User: How does an antibody grip a mostly helical surface where greasy side chains sit among charged ones? The target is a carboxymuconolactone decarboxylase family protein from Turicibacter sanguinis.

Target: MSEFYKSGPAETKHINYWLATNYFGDYYTRRVLDLKQREMLTFCFLAALGDCEPQLTSHAVANMRIGNDKLFLIDIVSACLPFIGYPRSLNAIRCIQQASK

Starting antibody Fv: VH: EVQLQQSGPELVKPGASVKISCKASGYTFTDHLMNWVKQSPEKSLEWIGEMYPGNDHTTYNQNFKAKATLTVDQSSSTAYMQLKSLTSEDSAVYYCARNLYVGDDDPNYYMDVWGTGTTVTVSS VL: DIQMTQSPASLSASVGATVTITCRTSENIYNKLAWYQQRQGKSPQLLVYAASNLADGVPSRFSGSGSGTQYSLKINSLQSEDVARYYCQHSYTLPWTFGGGTQLEIK

Here is the predicted structure of the unmutated complex.
Amino acid sequence: MSEFYKSGPAETKHINYWLATNYFGDYYTRRVLDLKQREMLTFCFLAALGDCEPQLTSHAVANMRIGNDKLFLIDIVSACLPFIGYPRSLNAIRCIQQASK
Amino acid sequence: EVQLQQSGPELVKPGASVKISCKASGYTFTDHLMNWVKQSPEKSLEWIGEMYPGNDHTTYNQNFKAKATLTVDQSSSTAYMQLKSLTSEDSAVYYCARNLYVGDDDPNYYMDVWGTGTTVTVSS
Amino acid sequence: DIQMTQSPASLSASVGATVTITCRTSENIYNKLAWYQQRQGKSPQLLVYAASNLADGVPSRFSGSGSGTQYSLKINSLQSEDVARYYCQHSYTLPWTFGGGTQLEIK
């Protein structure tokens, strides 16, 4: 498992890195971040990963149900745009719109 | 053991309001969302809405937004639903239900524990 | 809203039989489907989550399957205690919706 973060397409390496480390895994984030912050980060990681639209839609719902609403998530995607590019940003917006039509 | 104990039956007149309680025990109240579900006399189920007790955030089914108000009292681990402007169509059994939050990577939202149910009868 | 079409509306079968209840959805819900059992005069209880996972304490004669827009609940070796009303529910996008229910009886 320690080598997992080095595999996969180049555009997802930073997500794989964070998912693989115990320091940034579920165990650490529970101690530092509250539920809203953790769901927002998970949403951002999935938006950057790409090719996970059902999961991204489900996490948009997870965010909305605890107070990170549609407009907030769109603002978050807009802030991510310089780092993840237009195709992934537009995909993330599409998933946000589908989560709560 | 996780339990959701609801308040007893209500017989009310049209136009009145009712407030149903749902007392939670056996788990950390703020770790799970609380849902409310209507079961009609015809046995159909409708999702009314849900509440996140951690920050009082509510999400309503659009069909119930003008009818129901969801609140919580964290200190007593109790969820409440108020129904207003009652009509005969509001006669039903109302359930609270704890949401099972499963999967940090692929979340699923299932009602793993249901309350005891509260029958509301609206009669003239 | 995602429409949930459950069939049959009622069914009757002998003890020991195998029965199948189906749930069809108006769009792909990506296995985000639960099955509930409600016995006469009782609250609903979770049987299956994520289409195929049995909830704790549910007998192994119950099983869930399906994907996409079609899902099934199967009961092997039907027992008299399985007389109940069964509902499917999706949890993919808001709002949550339920199937119309299936009443199971022993003949």
């Amino acid at each position: 498992m320690s080598e997992f973060y080095k595999s996969g397409p180049a555009e997802t390496k930073h997500i794989n890195y964070w998912l693989a480390t115990n320091y940034f895994g579920d165990y650490y984030t529970r101690r530092v971040l509250d539920l809203k912050q953790r769901e927002m980060l998970t949403f951002c990681f999935l938006a950057a990963l790409g090719d996970c639209e059902p999961q991204l839609t489900s996490h948009a719902v997870a965010n909305m149900r605890i107070g990170n609403d549609k407009l907030f998530l769109i603002d978050i995607v807009s802030a991510c745009l310089p780092f993840i590019g237009y195709p992934r940003s537009l995909n993330a917006i599409r998933c946000i719109q589908q989560a709560s039509k | 053991e996780v339990q959701l104990q609801q308040s007893g039956p209500e017989l009310v007149k049209p136009g009145a309001s009712v407030k149903i309680s749902c007392k939670a025990s056996g788990y950390t109240f703020t770790d799970h969302l609380m849902n409310w579900v209507k079961q009609s006399p015809e046995k159909s189920l409708e999702w009314i809405g849900e509440m996140y007790p951690g920050n009082d955030h509510t999400t309503y089914n659009q069909n119930f937004k003008a009818k129901a108000t969801l609140t919580v009292d964290q200190s007593s681990s109790t969820a409440y639903m108020q129904l207003k402007s009652l009509t005969s169509e509001d006669s039903a059994v109302y359930y609270c239900a704890r949401n099972l939050y499963v999967g940090d990577d692929d979340p699923n939202y299932y009602m793993d524990v249901w309350g005891t149910g509260t029958t509301v009868t609206v009669s003239s | 809203d995602i429409q949930m079409t459950q069939s049959p509306a009622s069914l009757s079968a002998s003890v020991g039989a195998t029965v199948t209840i189906t749930c069809r959805t108006s769009e792909n819900i990506y296995n985000k489907l639960a099955w509930y059992q409600q016995r006469q005069g009782k609250s609903p209880q979770l049987l299956v989550y994520a289409a195929s996972n049995l909830a704790d304490g549910v007998p192994s004669r119950f099983s869930g399957s399906g994907s996409g827009t079609q899902y099934s609940l199967k009961i092997n070796s039907l027992q008299s205690e399985d007389v109940a009303r069964y509902y499917c529910q999706h949890s993919y996008t808001l709002p949550w919706t339920f199937g119309g229910g299936t009443q199971l009886e022993i003949k």

Advisor: It has to cover the greasy parts while offering partners to polar groups that lose their water. Every structure and outcome here is a prediction, with no measured affinity behind it. Numbering is sequential along each chain, and the baseline is the best design so far.

User: Heavy-chain Pro107 to Val comes with light-chain Tyr92 to Arg. The proline rests on target Ser58 and His59, the tyrosine on Pro54 and Thr57. I claim this candidate binds better. Agree?

Advisor: Disagree; it is predicted to bind worse, so the baseline stays. No reliable pose emerges, leaving the cause open.

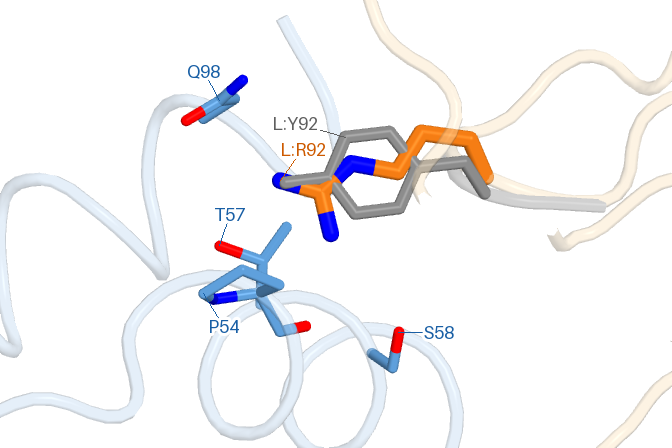
Light-chain Tyr92 to Arg, overlaid on the earlier pose near target Pro54 and Thr57, with the old side chain gray, the new orange and target residues blue. Each close-up shows one of several predicted models, with close polar atoms joined by dashes; a bond that most other predictions lack is treated as absent in the text.

User: Take light-chain Lys32 to Arg and Leu94 to Ala. The lysine grazes target Ser58; the leucine packs against Val61 and shares a backbone hydrogen bond with Ala99. Does this bind less well?

Advisor: Yes, less well in the prediction. Arg32 hydrogen-bonds to target Ser58 and Pro54's backbone, but Ala94 merely brushes Lys101. The pose shifts, breaking light-chain Glu27's salt bridge to Lys101. Alanine may be too small to anchor the loop, though neither change is isolated.

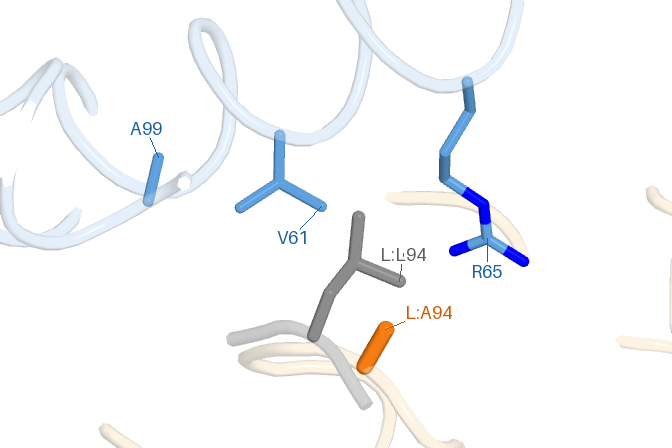
Light-chain Leu94 to Ala near target Val61, Arg65 and Ala99.

User: Evaluate heavy-chain Tyr109 to Phe with light-chain Ala51 to Gly. The tyrosine hydrogen-bonds to the backbone of target Ser58 and Ala62 and packs against Ala62 and Arg65. The alanine has no steady contact.

Advisor: The pair probably outperforms the baseline, and replaces it. Phe109 gives up the hydrogen bonds but adds target Val61 to its packing, while Gly51 stays clear. A plain ring may suit this nonpolar patch, though the credit cannot be divided.

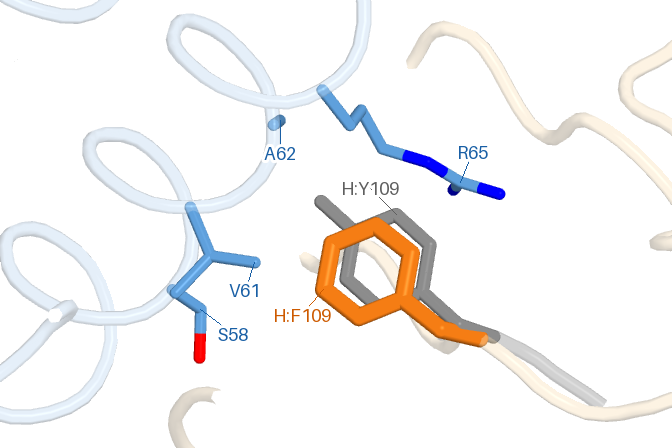
Heavy-chain Tyr109 to Phe beside target Ser58, Val61, Ala62 and Arg65.

User: Next come heavy-chain His57 to Ser, light-chain Leu94 to Ile and light-chain Pro95 to Ser. The histidine bonds to target Met64's backbone and lies against Arg65, Ile66 and Gly67. Leu94 holds Val61 and Ala99, while Pro95 makes no lasting contact. Keep or drop?

Advisor: Keep all three; predicted binding improves. Ser57 touches target Ile66 and bonds to its backbone. Ile94 retains the Ala99 bond and packs against Arg65 and Ser100. Ser95 and neighboring Thr93 both hydrogen-bond to Lys101's backbone. Unlike proline, serine has a backbone NH to donate, which plausibly contributes.

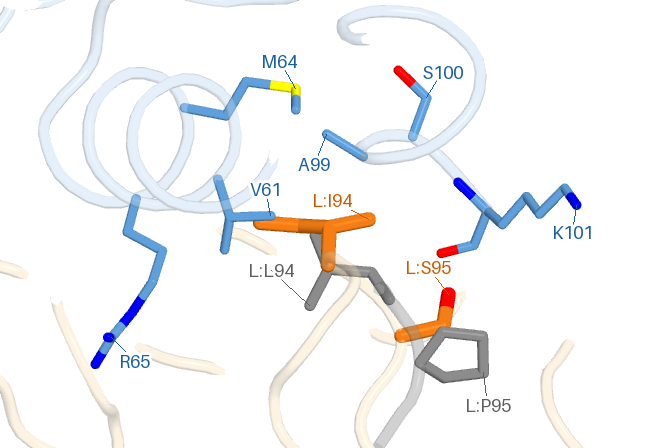
Light-chain Leu94 to Ile and Pro95 to Ser near target Arg65, Ala99, Ser100 and Lys101.

User: Light-chain Tyr30 packs against target Pro54, and Ser95 bonds to Lys101. Do Tyr30 to Asn and Ser95 to Pro leave binding unchanged?

Advisor: No, predicted binding falls sharply, so both are dropped. Neither new residue holds the target, the pose moves, and heavy-chain Ser57 loses target Ile66. Removing ring packing and backbone bonds together probably unseats the antibody.

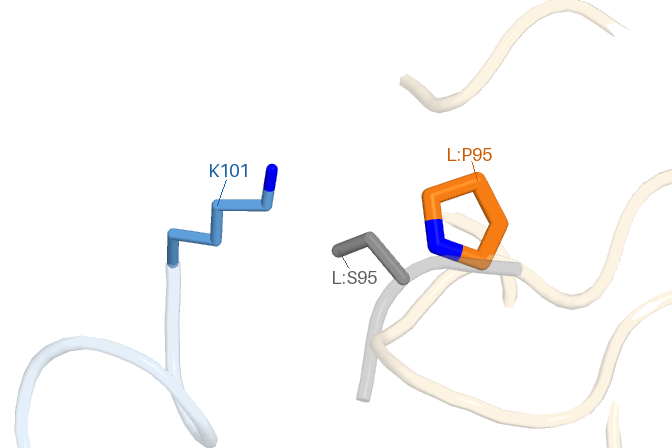
Light-chain Ser95 to Pro beside target Lys101.

User: Heavy-chain Asp106 rests against target Gln55. What would you expect from Asp106 to Glu?

Advisor: Probably nothing, so Asp stays. Glu106 finds no steady partner, and heavy-chain Tyr101 loses some packing. The Gln55 contact seems dispensable.

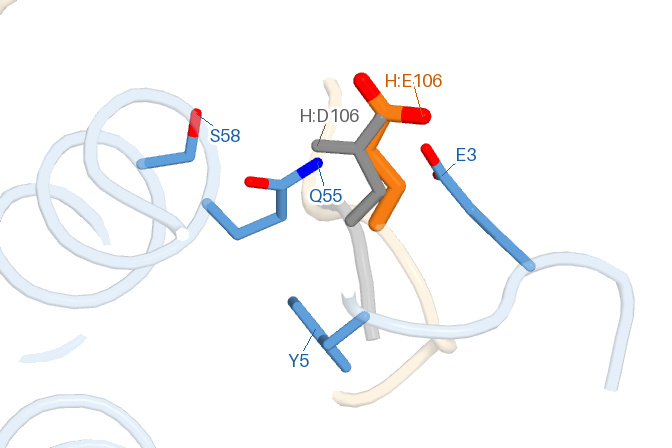
Heavy-chain Asp106 to Glu near target Gln55 and Ser58.

User: Light-chain Trp96 lies against target Arg65. My claim is that Trp96 to Leu binds better. Agree?

Advisor: Agree, it is predicted to bind better and becomes the baseline. Leu96 still packs against target Arg65, which gains a hydrogen bond to light-chain Thr93's backbone. The smaller side chain may let the arginine settle against the loop.

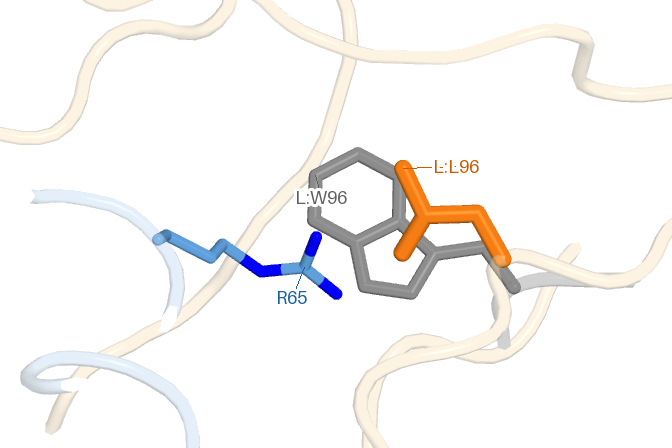
Light-chain Trp96 to Leu beside target Arg65.

User: Besides that bond, light-chain Thr93 touches target Ala99 and Lys101 and bonds to Lys101's backbone. Does Thr93 to Leu bind less well?

Advisor: Yes, modelled binding weakens, and Thr stays. Leu93 keeps the Arg65 bond and adds packing on target Gln98, but has no hydroxyl for Lys101. Light-chain Glu27's salt bridge and one Ser95 bond to Lys101 also go. Extra packing apparently cannot replace that polar network.

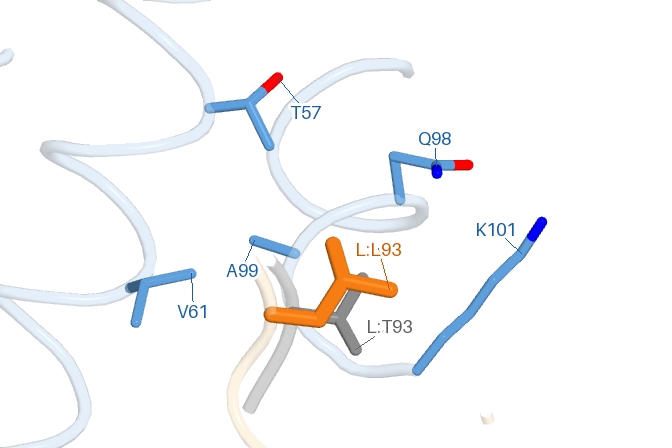
Light-chain Thr93 to Leu near target Gln98, Ala99 and Lys101.

User: Evaluate light-chain Thr93 to Leu with heavy-chain Asp106 to Glu. The threonine holds target Lys101; the aspartate now has no steady contact.

Advisor: It probably underperforms the baseline. Glu106 only skims target Gln55 and His59, while the threonine's bond and the salt bridge to Lys101 vanish again. Leucine is the likely cause, given its result alone.

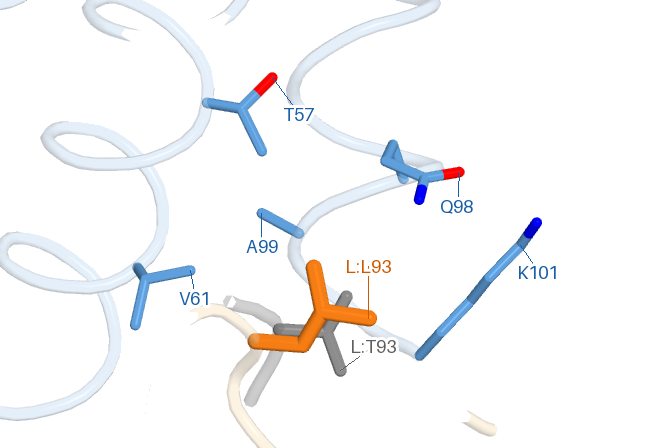
Light-chain Thr93 to Leu near target Thr57, Gln98 and Lys101.

User: Would you keep or drop heavy-chain Asp106 to Glu alone on this baseline, where the aspartate has no partner?

Advisor: Either way; predicted binding doesn't shift, and the baseline stands. Glu106 just grazes target His59, probably too lightly to matter.

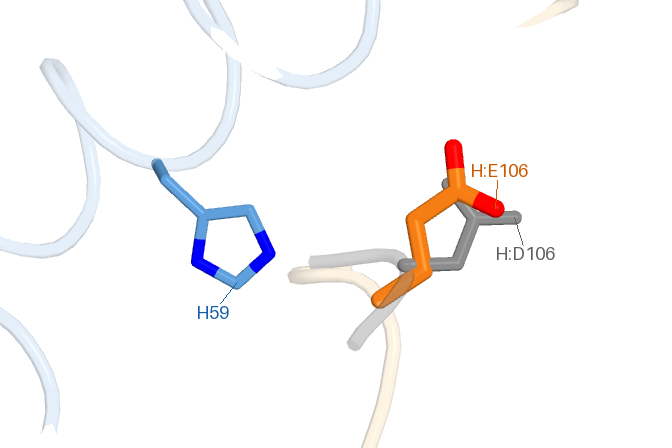
Heavy-chain Asp106 to Glu beside target His59.

User: Do heavy-chain Asp56 to Gly and Asp106 to Glu leave binding unchanged? Neither aspartate holds the target.

Advisor: Yes, essentially unchanged in the prediction, so neither is adopted. Gly56 stays clear and Glu106 makes only glancing contacts. Heavy-chain Ser57 gains a bond to target Gly67's backbone, without evident benefit.

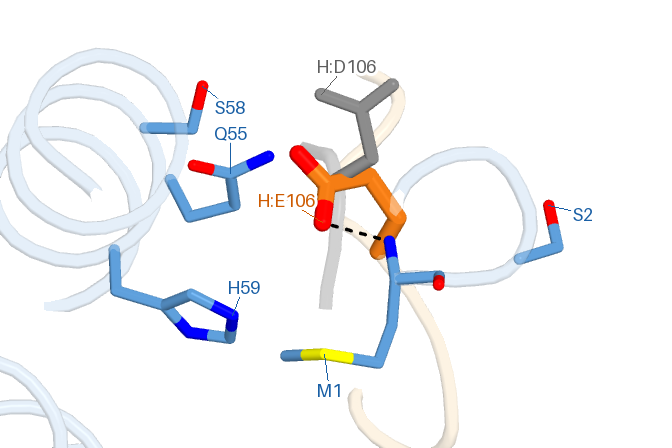
Heavy-chain Asp106 to Glu near target Gln55, Ser58 and His59.

User: Heavy-chain Glu50 packs against target Arg65 and forms a salt bridge with it. What should Glu50 to Ser do?

Advisor: Probably nothing, and Glu stays. Ser50 hydrogen-bonds to target Arg65 instead. A neutral partner may suffice because burying a carboxylate carries a cost that offsets its attraction.

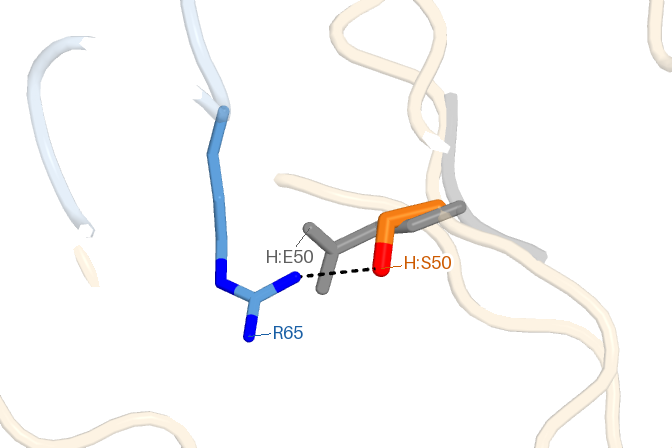
Heavy-chain Glu50 to Ser beside target Arg65.

User: Combine heavy-chain Asp56 to Gly and Asp106 to Glu, both without steady contacts, with light-chain Thr93 to Leu, at target Lys101. I claim this binds better. Agree?

Advisor: Disagree; it is expected to bind worse. Gly56 and Glu106 contribute little contact, and the bonds around target Lys101 break as with leucine alone. Since the heavy-chain pair is neutral by itself, Leu93 is probably responsible.

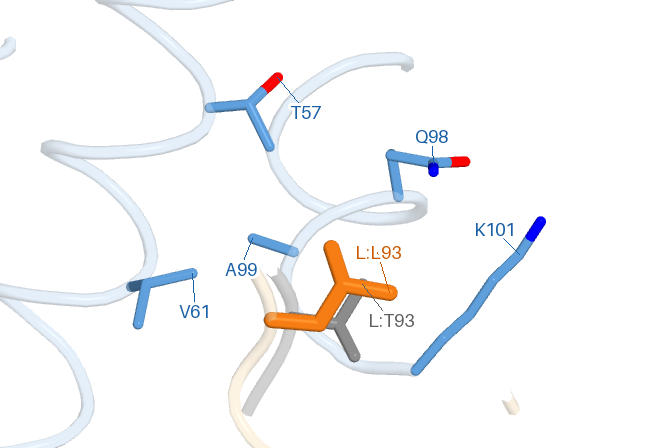
Light-chain Thr93 to Leu near target Val61, Ala99 and Lys101.

User: Heavy-chain Gly103 brushes target Leu35 and Glu39, while Pro107 sits on Ser58, His59 and Ala62. With Gly103 to Trp and Pro107 to Tyr, does it bind less well?

Advisor: Yes, the prediction is weaker, so both are dropped. Trp103 packs against target Leu35, and Tyr107 bonds to Glu39 and touches Ala62. However, heavy-chain Tyr101 loses its bond to Glu39, and heavy-chain Asp105 its backbone bond to His59. The bulky rings may distort a loop shaped by glycine and proline.

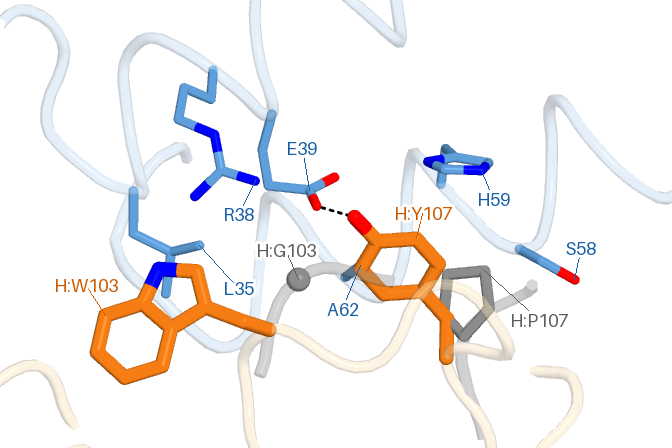
Heavy-chain Gly103 to Trp and Pro107 to Tyr near target Leu35, Glu39, His59 and Ala62.

User: Evaluate heavy-chain Val102 to Ile with light-chain Tyr30 to Asn and Tyr92 to Asn. The valine has no steady contact. Both tyrosines cover target Pro54, and Tyr92 also meets Thr57 and Gln98.

Advisor: It probably underperforms the baseline by a wide margin. Ile102 stays clear and Asn30 still touches target Pro54, but Asn92 only skims the surface. Losing both broad rings is a plausible cause, though no change is isolated.

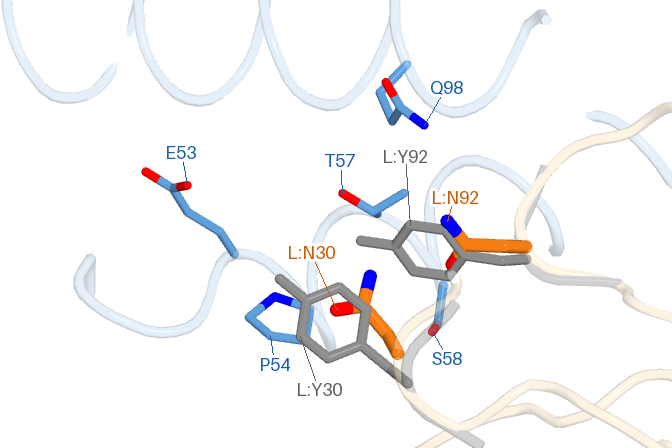
Light-chain Tyr30 to Asn and Tyr92 to Asn near target Pro54, Thr57 and Gln98.

User: Which design comes out best?

Advisor: The one carrying heavy-chain Ser57 and Phe109 with light-chain Gly51, Ile94, Ser95 and Leu96. It is predicted to bind far better than the start, with a confidently modelled interface.

Final design: VH: EVQLQQSGPELVKPGASVKISCKASGYTFTDHLMNWVKQSPEKSLEWIGEMYPGNDSTTYNQNFKAKATLTVDQSSSTAYMQLKSLTSEDSAVYYCARNLYVGDDDPNFYMDVWGTGTTVTVSS VL: DIQMTQSPASLSASVGATVTITCRTSENIYNKLAWYQQRQGKSPQLLVYAGSNLADGVPSRFSGSGSGTQYSLKINSLQSEDVARYYCQHSYTISLTFGGGTQLEIK

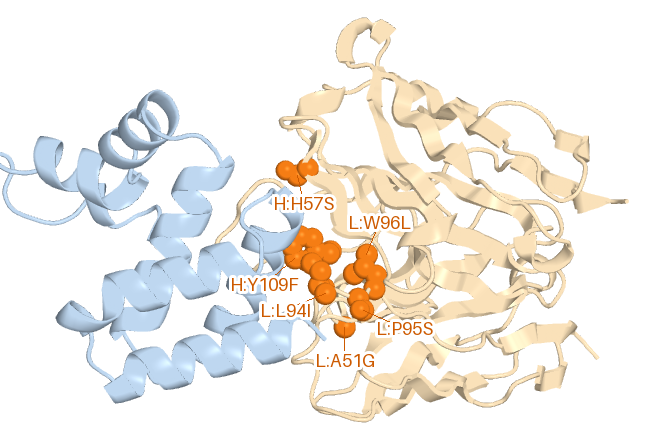
The final complex, with the target pale blue, the binder pale orange and changed side chains as orange spheres.

User: What does this target want from a binder?

Advisor: The predictions favor surrounding target Arg65 with nonpolar side chains, namely heavy-chain Leu33 and Phe109 and light-chain Ile94 and Leu96. Heavy-chain position 50 supplies a polar partner, which need not be charged. At target Lys101, they favor small hydrogen-bonding residues, light-chain Thr93 and Ser95, alongside acidic Glu27.

The preferred design also keeps light-chain Tyr30 and Tyr92 over target Pro54, heavy-chain Tyr101 at Glu39, heavy-chain Pro107 against His59 and heavy-chain Ser57 at Ile66. The changes tried at heavy-chain 56 and 106 matter little.

The clearest thing to avoid is leucine at light-chain 93. On evidence from combined changes only, the predictions also disfavor replacing those light-chain tyrosines, shrinking light-chain 94, restoring proline at light-chain 95, and crowding heavy-chain 103 and 107 with large rings.